The target is a bacterial inositol-phosphate phosphatase.

Target sequence: MDQALVAASLPAFLPRGSAEIARLIEVIHASQAMRRLGSAALNLCYLAQGRLDAYWATSVKIWDIAAGMLIVRESGGMMTSLSGEAVDFNHPRFAAAATPELHRELLEVLLRIPE

Starting antibody Fv, numbered sequentially along each chain: VH: QVQLPESGPRLVKPSETLSLTCSVSGESVSSRSSFWTWIRQHPGKGLEWIGNIFSSGITYYSPSLKTRLTISIDTSKNQFYLRLNSATAADTAVYYCARVLIRFSDDPYKLIYEIVWGQGTTVTVSS VL: DIVMTQSPLSLPVTPGEPASISCRSSQSLLRNEGLNWLDWYLQKPGQSPQLLIYLASNRASGVPDRFSGSGSGTYFTLKISRVEAEDVGVYYCMQSLKMPLTFGQGTKVEIK

Here is the predicted structure of the unmutated complex.
Amino acid sequence: MDQALVAASLPAFLPRGSAEIARLIEVIHASQAMRRLGSAALNLCYLAQGRLDAYWATSVKIWDIAAGMLIVRESGGMMTSLSGEAVDFNHPRFAAAATPELHRELLEVLLRIPE
Amino acid sequence: QVQLPESGPRLVKPSETLSLTCSVSGESVSSRSSFWTWIRQHPGKGLEWIGNIFSSGITYYSPSLKTRLTISIDTSKNQFYLRLNSATAADTAVYYCARVLIRFSDDPYKLIYEIVWGQGTTVTVSS
Amino acid sequence: DIVMTQSPLSLPVTPGEPASISCRSSQSLLRNEGLNWLDWYLQKPGQSPQLLIYLASNRASGVPDRFSGSGSGTYFTLKISRVEAEDVGVYYCMQSLKMPLTFGQGTKVEIK
Repeated sequence: MDQALVAASLPAFLPRGSAEIARLIEVIHASQAMRRLGSAALNLCYLAQGRLDAYWATSVKIWDIAAGMLIVRESGGMMTSLSGEAVDFNHPRFAAAATPELHRELLEVLLRIPE
Repeated sequence: QVQLPESGPRLVKPSETLSLTCSVSGESVSSRSSFWTWIRQHPGKGLEWIGNIFSSGITYYSPSLKTRLTISIDTSKNQFYLRLNSATAADTAVYYCARVLIRFSDDPYKLIYEIVWGQGTTVTVSS
Repeated sequence: DIVMTQSPLSLPVTPGEPASISCRSSQSLLRNEGLNWLDWYLQKPGQSPQLLIYLASNRASGVPDRFSGSGSGTYFTLKISRVEAEDVGVYYCMQSLKMPLTFGQGTKVEIK
């Protein structure tokens, strides 16, 4: 995690003191760098290509993630809901990483912050 | 094994500052997977959460205590602290520090939630 | 704040018999990821609290299998299938979904 390049897709408005801001700060503290990249589909492609190490999203469109899930899996990565279970297309909030180990580390950082 | 003995004065005068130390062994207070918390228990009553501090320095405080409360970490001593200004008799309690760990196991891939409590220290605020 | 309400507040038990404690929250504890952020603690006389159940239904390490948790959303239950003398103490539910973290009032379990 400390050598990871991480991206996030979060809501456009994030109040100071929100849980989403706190999670962002925890990931900045735990990672090498954060990147702002385009759509969820693009971020998942970069993950599969090894240009991004980890990515989480709480504000994305359901159509952005279906192809990305397959691509990440085919590249040896892992993608789950934010609880580590299957992604729920009715509530498309997820974490993805280039390896299962990095995926676990990302989720551990995200889940310690309550709502 | 993680251990968290609490220490500090057992008697505090009203209007003075209540200051406690939690000394952590078995893990670094800068651990990215853990966060550090203070909880208290009033005589003959239930548990009350005081606040959390994360390795990043982010703090969350109970709204009822927020204006008087400071929680801090010292990574060089591997300790975290509770400071509660303007103490009153209502602050008389047993004070616990605790470590909360959220992690995943490898097989099965499963969320694990762990907490370790200190033994508690009684603080009396004499009116 | 999320209010946690336990029932009963006092529970006299006979060793070998089942026991049940309920916990109700003023808001759903089901986070969007499908996890219920509800924990159960036991505080034995003169001891620090110890975790029994986390995330509604998972036994903490070293907790006997006679303890089980169930429920979702706003209503949760802790069950002891066969009470033993060492199970006396005060049981608390706690929500860890939202700040401020809040506890139920406690249920005092004693041998009658």

All structures and outcomes here are computed, and none has been tested by experiment.

The first candidate, heavy Phe104Leu/Tyr109Glu/Leu111Ile, underperforms the starting design in silico. Originally, heavy Phe104 lies against target Ser83, Gly84, Arg104, Leu107 and Leu111, heavy Tyr109 hydrogen-bonds to target His103 and Arg104, and heavy Leu111 meets the target's own Leu111. The edited antibody has no reliable placement. Removing two rings from this partly hydrophobic surface is a plausible cause, and the starting design remains the running best.

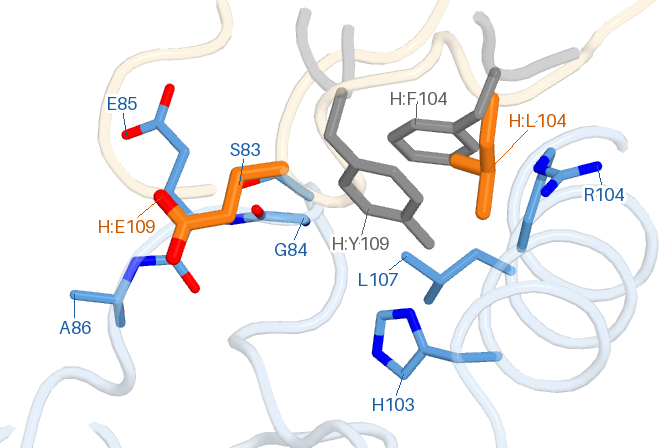
Heavy Phe104Leu/Tyr109Glu, overlaid on the earlier pose near target His103, Arg104 and Leu107, with old side chains gray, new ones orange and target residues blue. Throughout, dashed lines are the polar contacts of just the one model drawn; the text counts only contacts that most of the models share.

Heavy Ser55Met with light Asn32Asp/Met99Val is expected to enhance affinity and becomes the running best. Heavy Met55 rests on target His29 and Ala30, where serine only grazed the surface, and heavy Tyr60 gains contact with target Pro114. The light edits look less helpful: Val99 has less hold on target Pro114, and Asp32 trades packing on target Arg93 for a like-charged neighbour, target Glu115. The added heavy-chain packing may outweigh these costs.

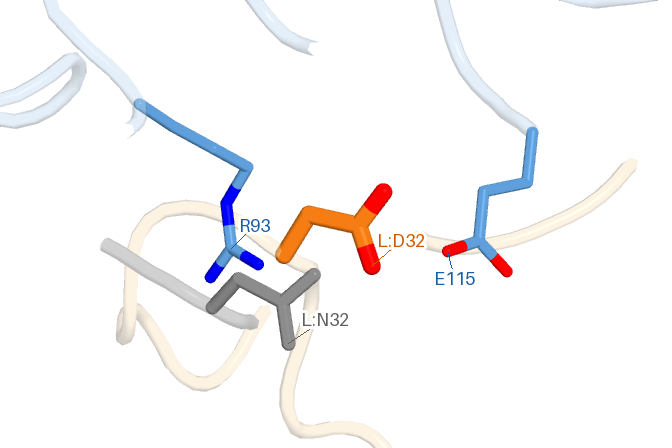
Light Asn32Asp with target Arg93 and Glu115.

Heavy Ile58Thr with light Leu101Phe outperforms the running best in silico, and both edits carry forward. In CDR-H2, threonine replaces packing on target Ala22, Ile25 and Glu26 with a hydrogen bond to Glu26, a natural partner for a hydroxyl. Light Phe101 reaches target Pro114, while leucine had no steady contact. Aromatic rings sit well against proline, so either edit could contribute.

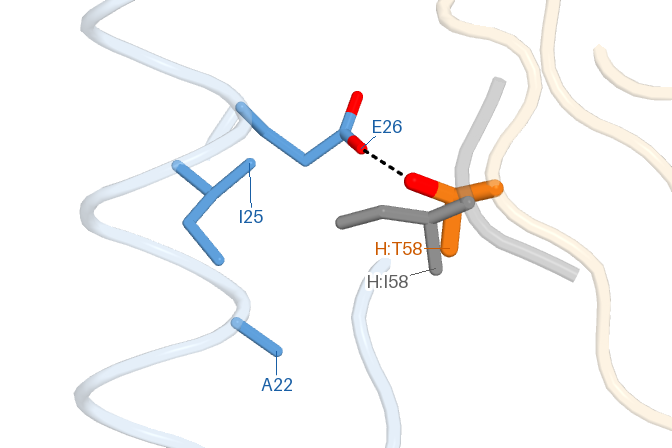
Heavy Ile58Thr with target Ala22, Ile25 and Glu26.

Heavy Ser33Tyr/Tyr60Trp/Ile102His is expected to reduce affinity sharply and is dropped. Before the edits, heavy Ser33 has no lasting contact, heavy Tyr60 leans on target Pro114, and heavy Ile102 lies against target Leu111 and Arg112. Afterwards the binding position is uncertain. Added bulk, or polar histidine beside a leucine, might be responsible.

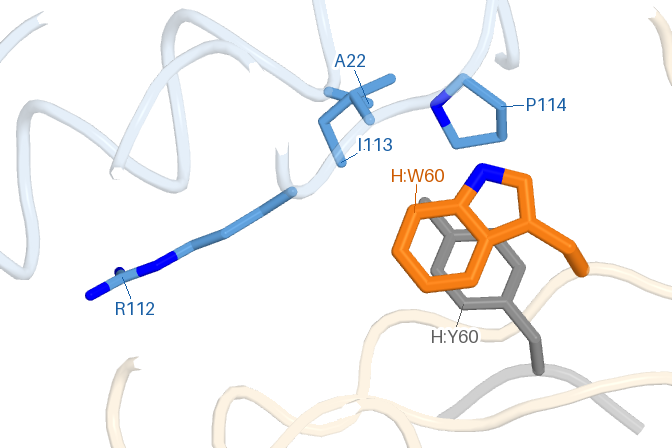
Heavy Tyr60Trp with target Ala22, Arg112, Ile113 and Pro114.

Heavy Phe54Asn/Ser56Asp/Asp106Ile underperforms by a wide margin in silico and is set aside. The original residues provide heavy Phe54's packing on target Arg112 and Ile113, heavy Ser56's hydrogen bond to target Glu26, and heavy Asp106's salt bridge to target Arg104. No dependable pose emerges, but the chemistry suggests three problems: a lost ring, an acid facing an acid, and a lost charge pair.

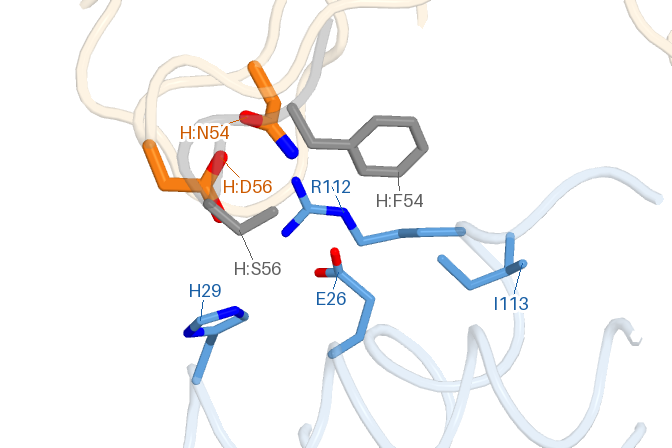
Heavy Phe54Asn/Ser56Asp with target Glu26, His29, Arg112 and Ile113.

With heavy Phe35Tyr/Pro108Thr, predicted affinity is about unchanged, so the running best stays. Either ring at heavy 35 rests on target Arg112, and neither residue at heavy 108 steadily touches the target. Packing gained elsewhere, on target Glu108 and Gly84, brings no evident benefit.

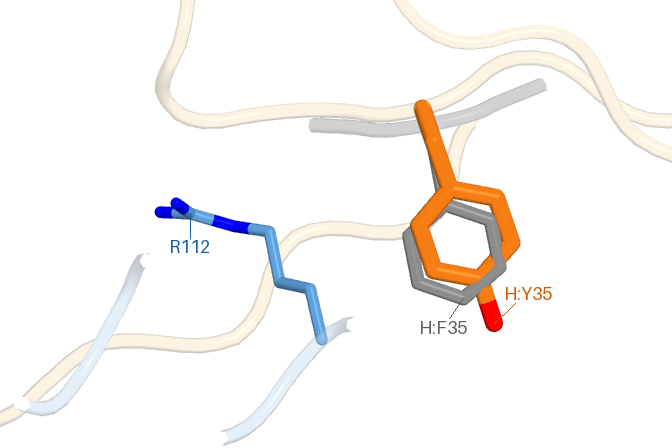
Heavy Phe35Tyr with target Arg112.

Heavy Phe35Ser/Tyr109Phe with light Leu97Lys is expected to enhance affinity and takes over as the running best. Light Lys97 keeps the backbone hydrogen bond and packing with target Glu115 and adds a salt bridge, a plausible source of the gain. Heavy Phe109 gives up tyrosine's hydrogen bonds but still covers target Met78, His103 and Arg104, along with Gly84. Heavy Ser35 loses contact with target Arg112. Neither that ring nor the tyrosine hydroxyl seems essential in this combination.

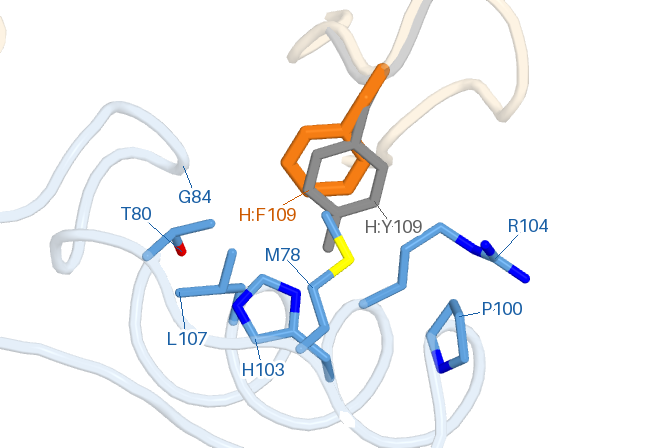
Heavy Tyr109Phe with target Met78, Gly84, His103 and Arg104.

Heavy Ile102Leu/Leu111Phe with light Asp32Phe greatly underperforms in silico and is discarded. In the running best, light Asp32 now forms salt bridges with target Arg23 and Arg93. Phenylalanine exchanges them for packing on target Arg23, Leu82 and Leu111, and light Lys97 loses its salt bridge too. Heavy Leu102 only brushes the surface, losing isoleucine's fit against target Leu111 and Arg112, while heavy Phe111 keeps its predecessor's contact. Both charge pairing and side-chain shape may matter here.

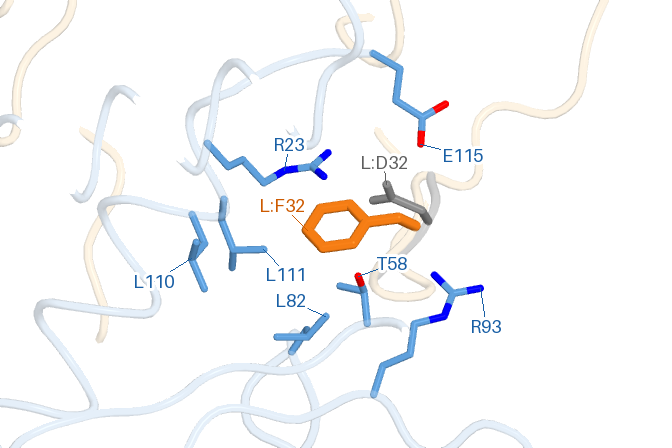
Light Asp32Phe with target Arg23, Leu82, Arg93 and Leu111.

Light Asp32Asn/Lys97Ser is expected to reduce affinity and is not kept. Light Asn32 is similar in size to aspartate but neutral, and it loses the salt bridges to target Arg23 and Arg93. Light Ser97 retains only the backbone hydrogen bond to target Glu115. The charges appear useful, although their separate contributions are unresolved.

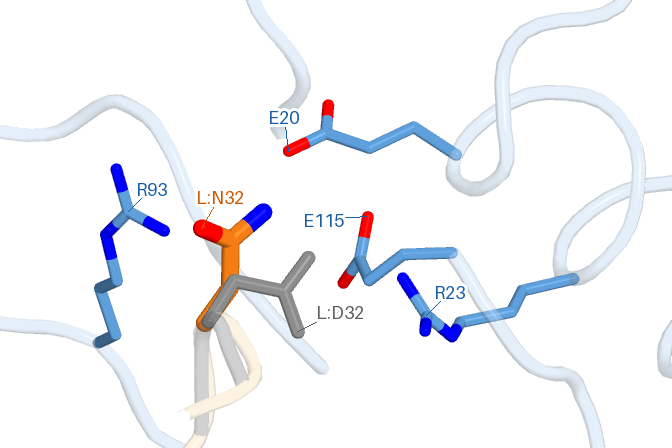
Light Asp32Asn with target Glu20, Arg23, Arg93 and Glu115.

Heavy Phe109Ala with light Asp32Leu/Lys98His underperforms in silico, leaving the running best in place. Alanine is too short to replace the ring's packing on target Met78, Gly84, His103 and Arg104. Light Leu32 touches target Thr58 and Arg93 without aspartate's charge pairs, and light Lys97's salt bridge disappears again. Light His98 sits more firmly on target Glu115 than lysine did, apparently too little to compensate.

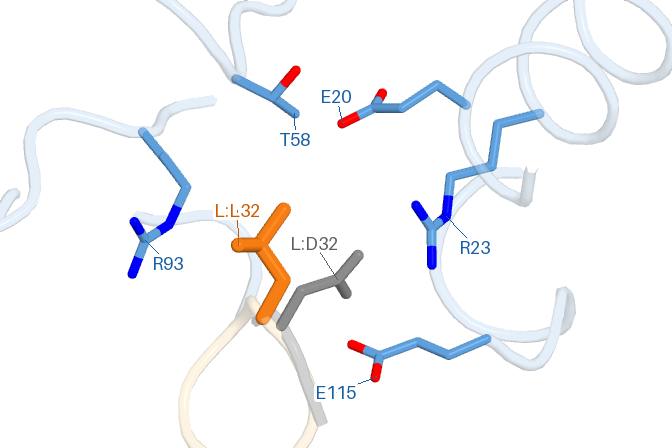
Light Asp32Leu with target Arg23, Thr58, Arg93 and Glu115.

A large drop in affinity is expected from light Arg31Tyr/Glu33Phe/Phe101Val, which is rejected. Light Tyr31 removes a like-charge approach to target Arg23 and packs on target Leu82, Leu111 and Glu115, but lacks arginine's hydrogen bonds to the backbone of target Leu111 and Ile113. Light Phe33 leaves the Leu82 and Leu111 surface that glutamate covered, and light Val101 no longer reaches target Pro114. Light Asp32 also shifts, losing its salt bridge to target Arg23, which suggests a disturbed CDR-L1.

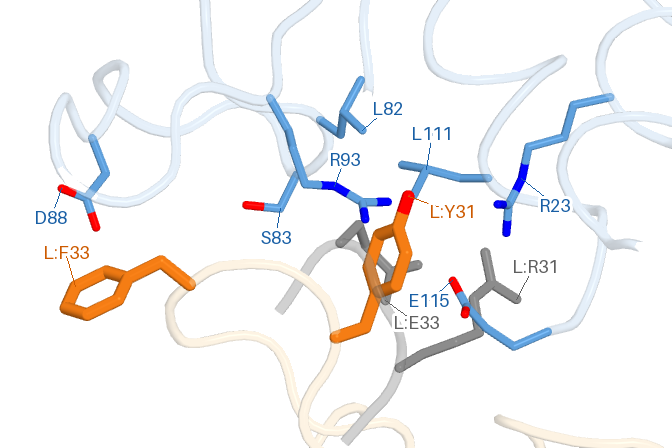
Light Arg31Tyr/Glu33Phe with target Arg23, Leu82, Leu111 and Glu115.

Heavy Phe104Tyr with light Asp32Lys underperforms in silico and is not adopted. Heavy Tyr104 gains a hydrogen bond to the backbone of target Ser83 but stops packing on target Gly84 and Glu108. Light Lys32 puts a positive side chain against target Arg93, where aspartate paired with it and with Arg23. This reversal may account for the decline, though heavy Leu111's packing and light Lys97's salt bridge also vanish.

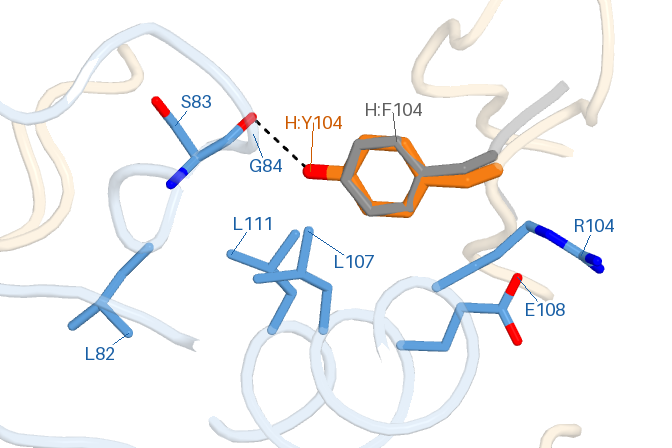
Heavy Phe104Tyr with target Ser83, Gly84, Leu107 and Glu108.

Heavy Arg32Asn/Ser33Arg/Ser105Ala performs about as well as the running best in silico and does not replace it. Heavy Asn32 preserves the hydrogen bond from its backbone to target Arg112, and heavy 105 stays without steady contact. Heavy Arg33 turns a faint contact into a salt bridge with target Glu108, yet this yields no clear gain, for reasons the contacts do not reveal.

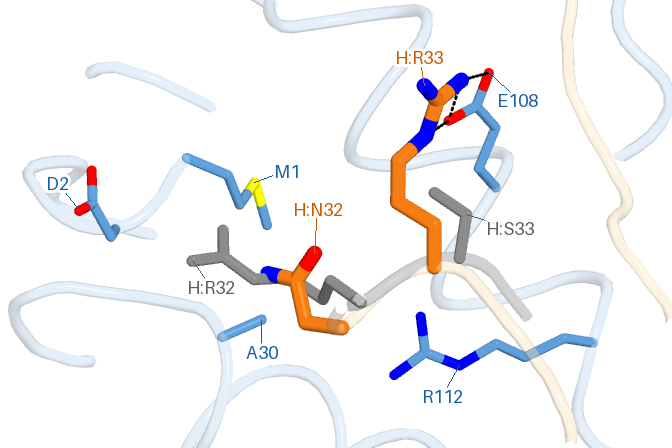
Heavy Arg32Asn/Ser33Arg with target Ala30, Glu108 and Arg112.

Heavy Arg32Gln/Tyr60Lys is expected to reduce affinity and is dropped. Heavy Gln32 keeps the same backbone hydrogen bond to target Arg112, whereas heavy Lys60 leaves target Pro114 and merely skims target Ala22. Losing the ring against proline is the likelier cause, despite new light-chain contacts with target Glu115.

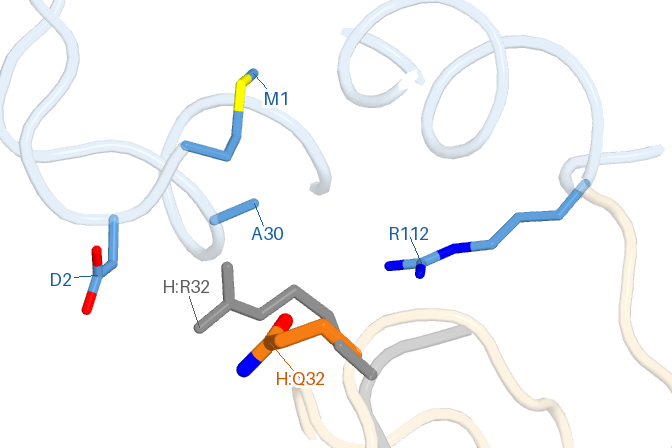
Heavy Arg32Gln with target Met1, Asp2, Ala30 and Arg112.

The overall best carries heavy Phe35Ser/Ser55Met/Ile58Thr/Tyr109Phe and light Asn32Asp/Leu97Lys/Met99Val/Leu101Phe. It far outperforms the starting design in silico, with a confidently predicted interface.

Final sequence: VH: QVQLPESGPRLVKPSETLSLTCSVSGESVSSRSSSWTWIRQHPGKGLEWIGNIFMSGTTYYSPSLKTRLTISIDTSKNQFYLRLNSATAADTAVYYCARVLIRFSDDPFKLIYEIVWGQGTTVTVSS VL: DIVMTQSPLSLPVTPGEPASISCRSSQSLLRDEGLNWLDWYLQKPGQSPQLLIYLASNRASGVPDRFSGSGSGTYFTLKISRVEAEDVGVYYCMQSKKVPFTFGQGTKVEIK

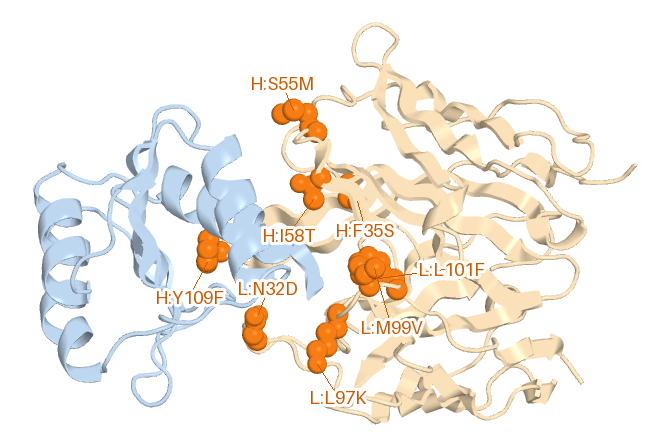
The final complex, with the target pale blue, the antibody pale orange and side chains that differ from the start as orange spheres.

Since every candidate combines edits, preferences at single positions are inferences. The predictions favor hydrophobic CDR-H3 side chains against the target helix running from His103 to Arg112: isoleucine at heavy 102, phenylalanine at heavy 104 and 109, and leucine at heavy 111. They also favor rings along target Arg112 to Pro114, supplied by heavy Phe54, heavy Tyr60 and light Phe101.

Around this packing, the favored polar partners are small hydroxyl side chains at heavy 56 and 58 for target Glu26, and aspartate at heavy 106 for target Arg104. On the light chain, they are arginine at 31 for the backbone of target Leu111 and Ile113, aspartate at 32 for target Arg23 and Arg93, and lysine at 97 for target Glu115. Heavy 32, 35, 105 and 108 appear more tolerant. The predictions argue against stripping the key rings, removing or reversing the paired charges, and putting bulky aromatics in place of the charged CDR-L1 residues.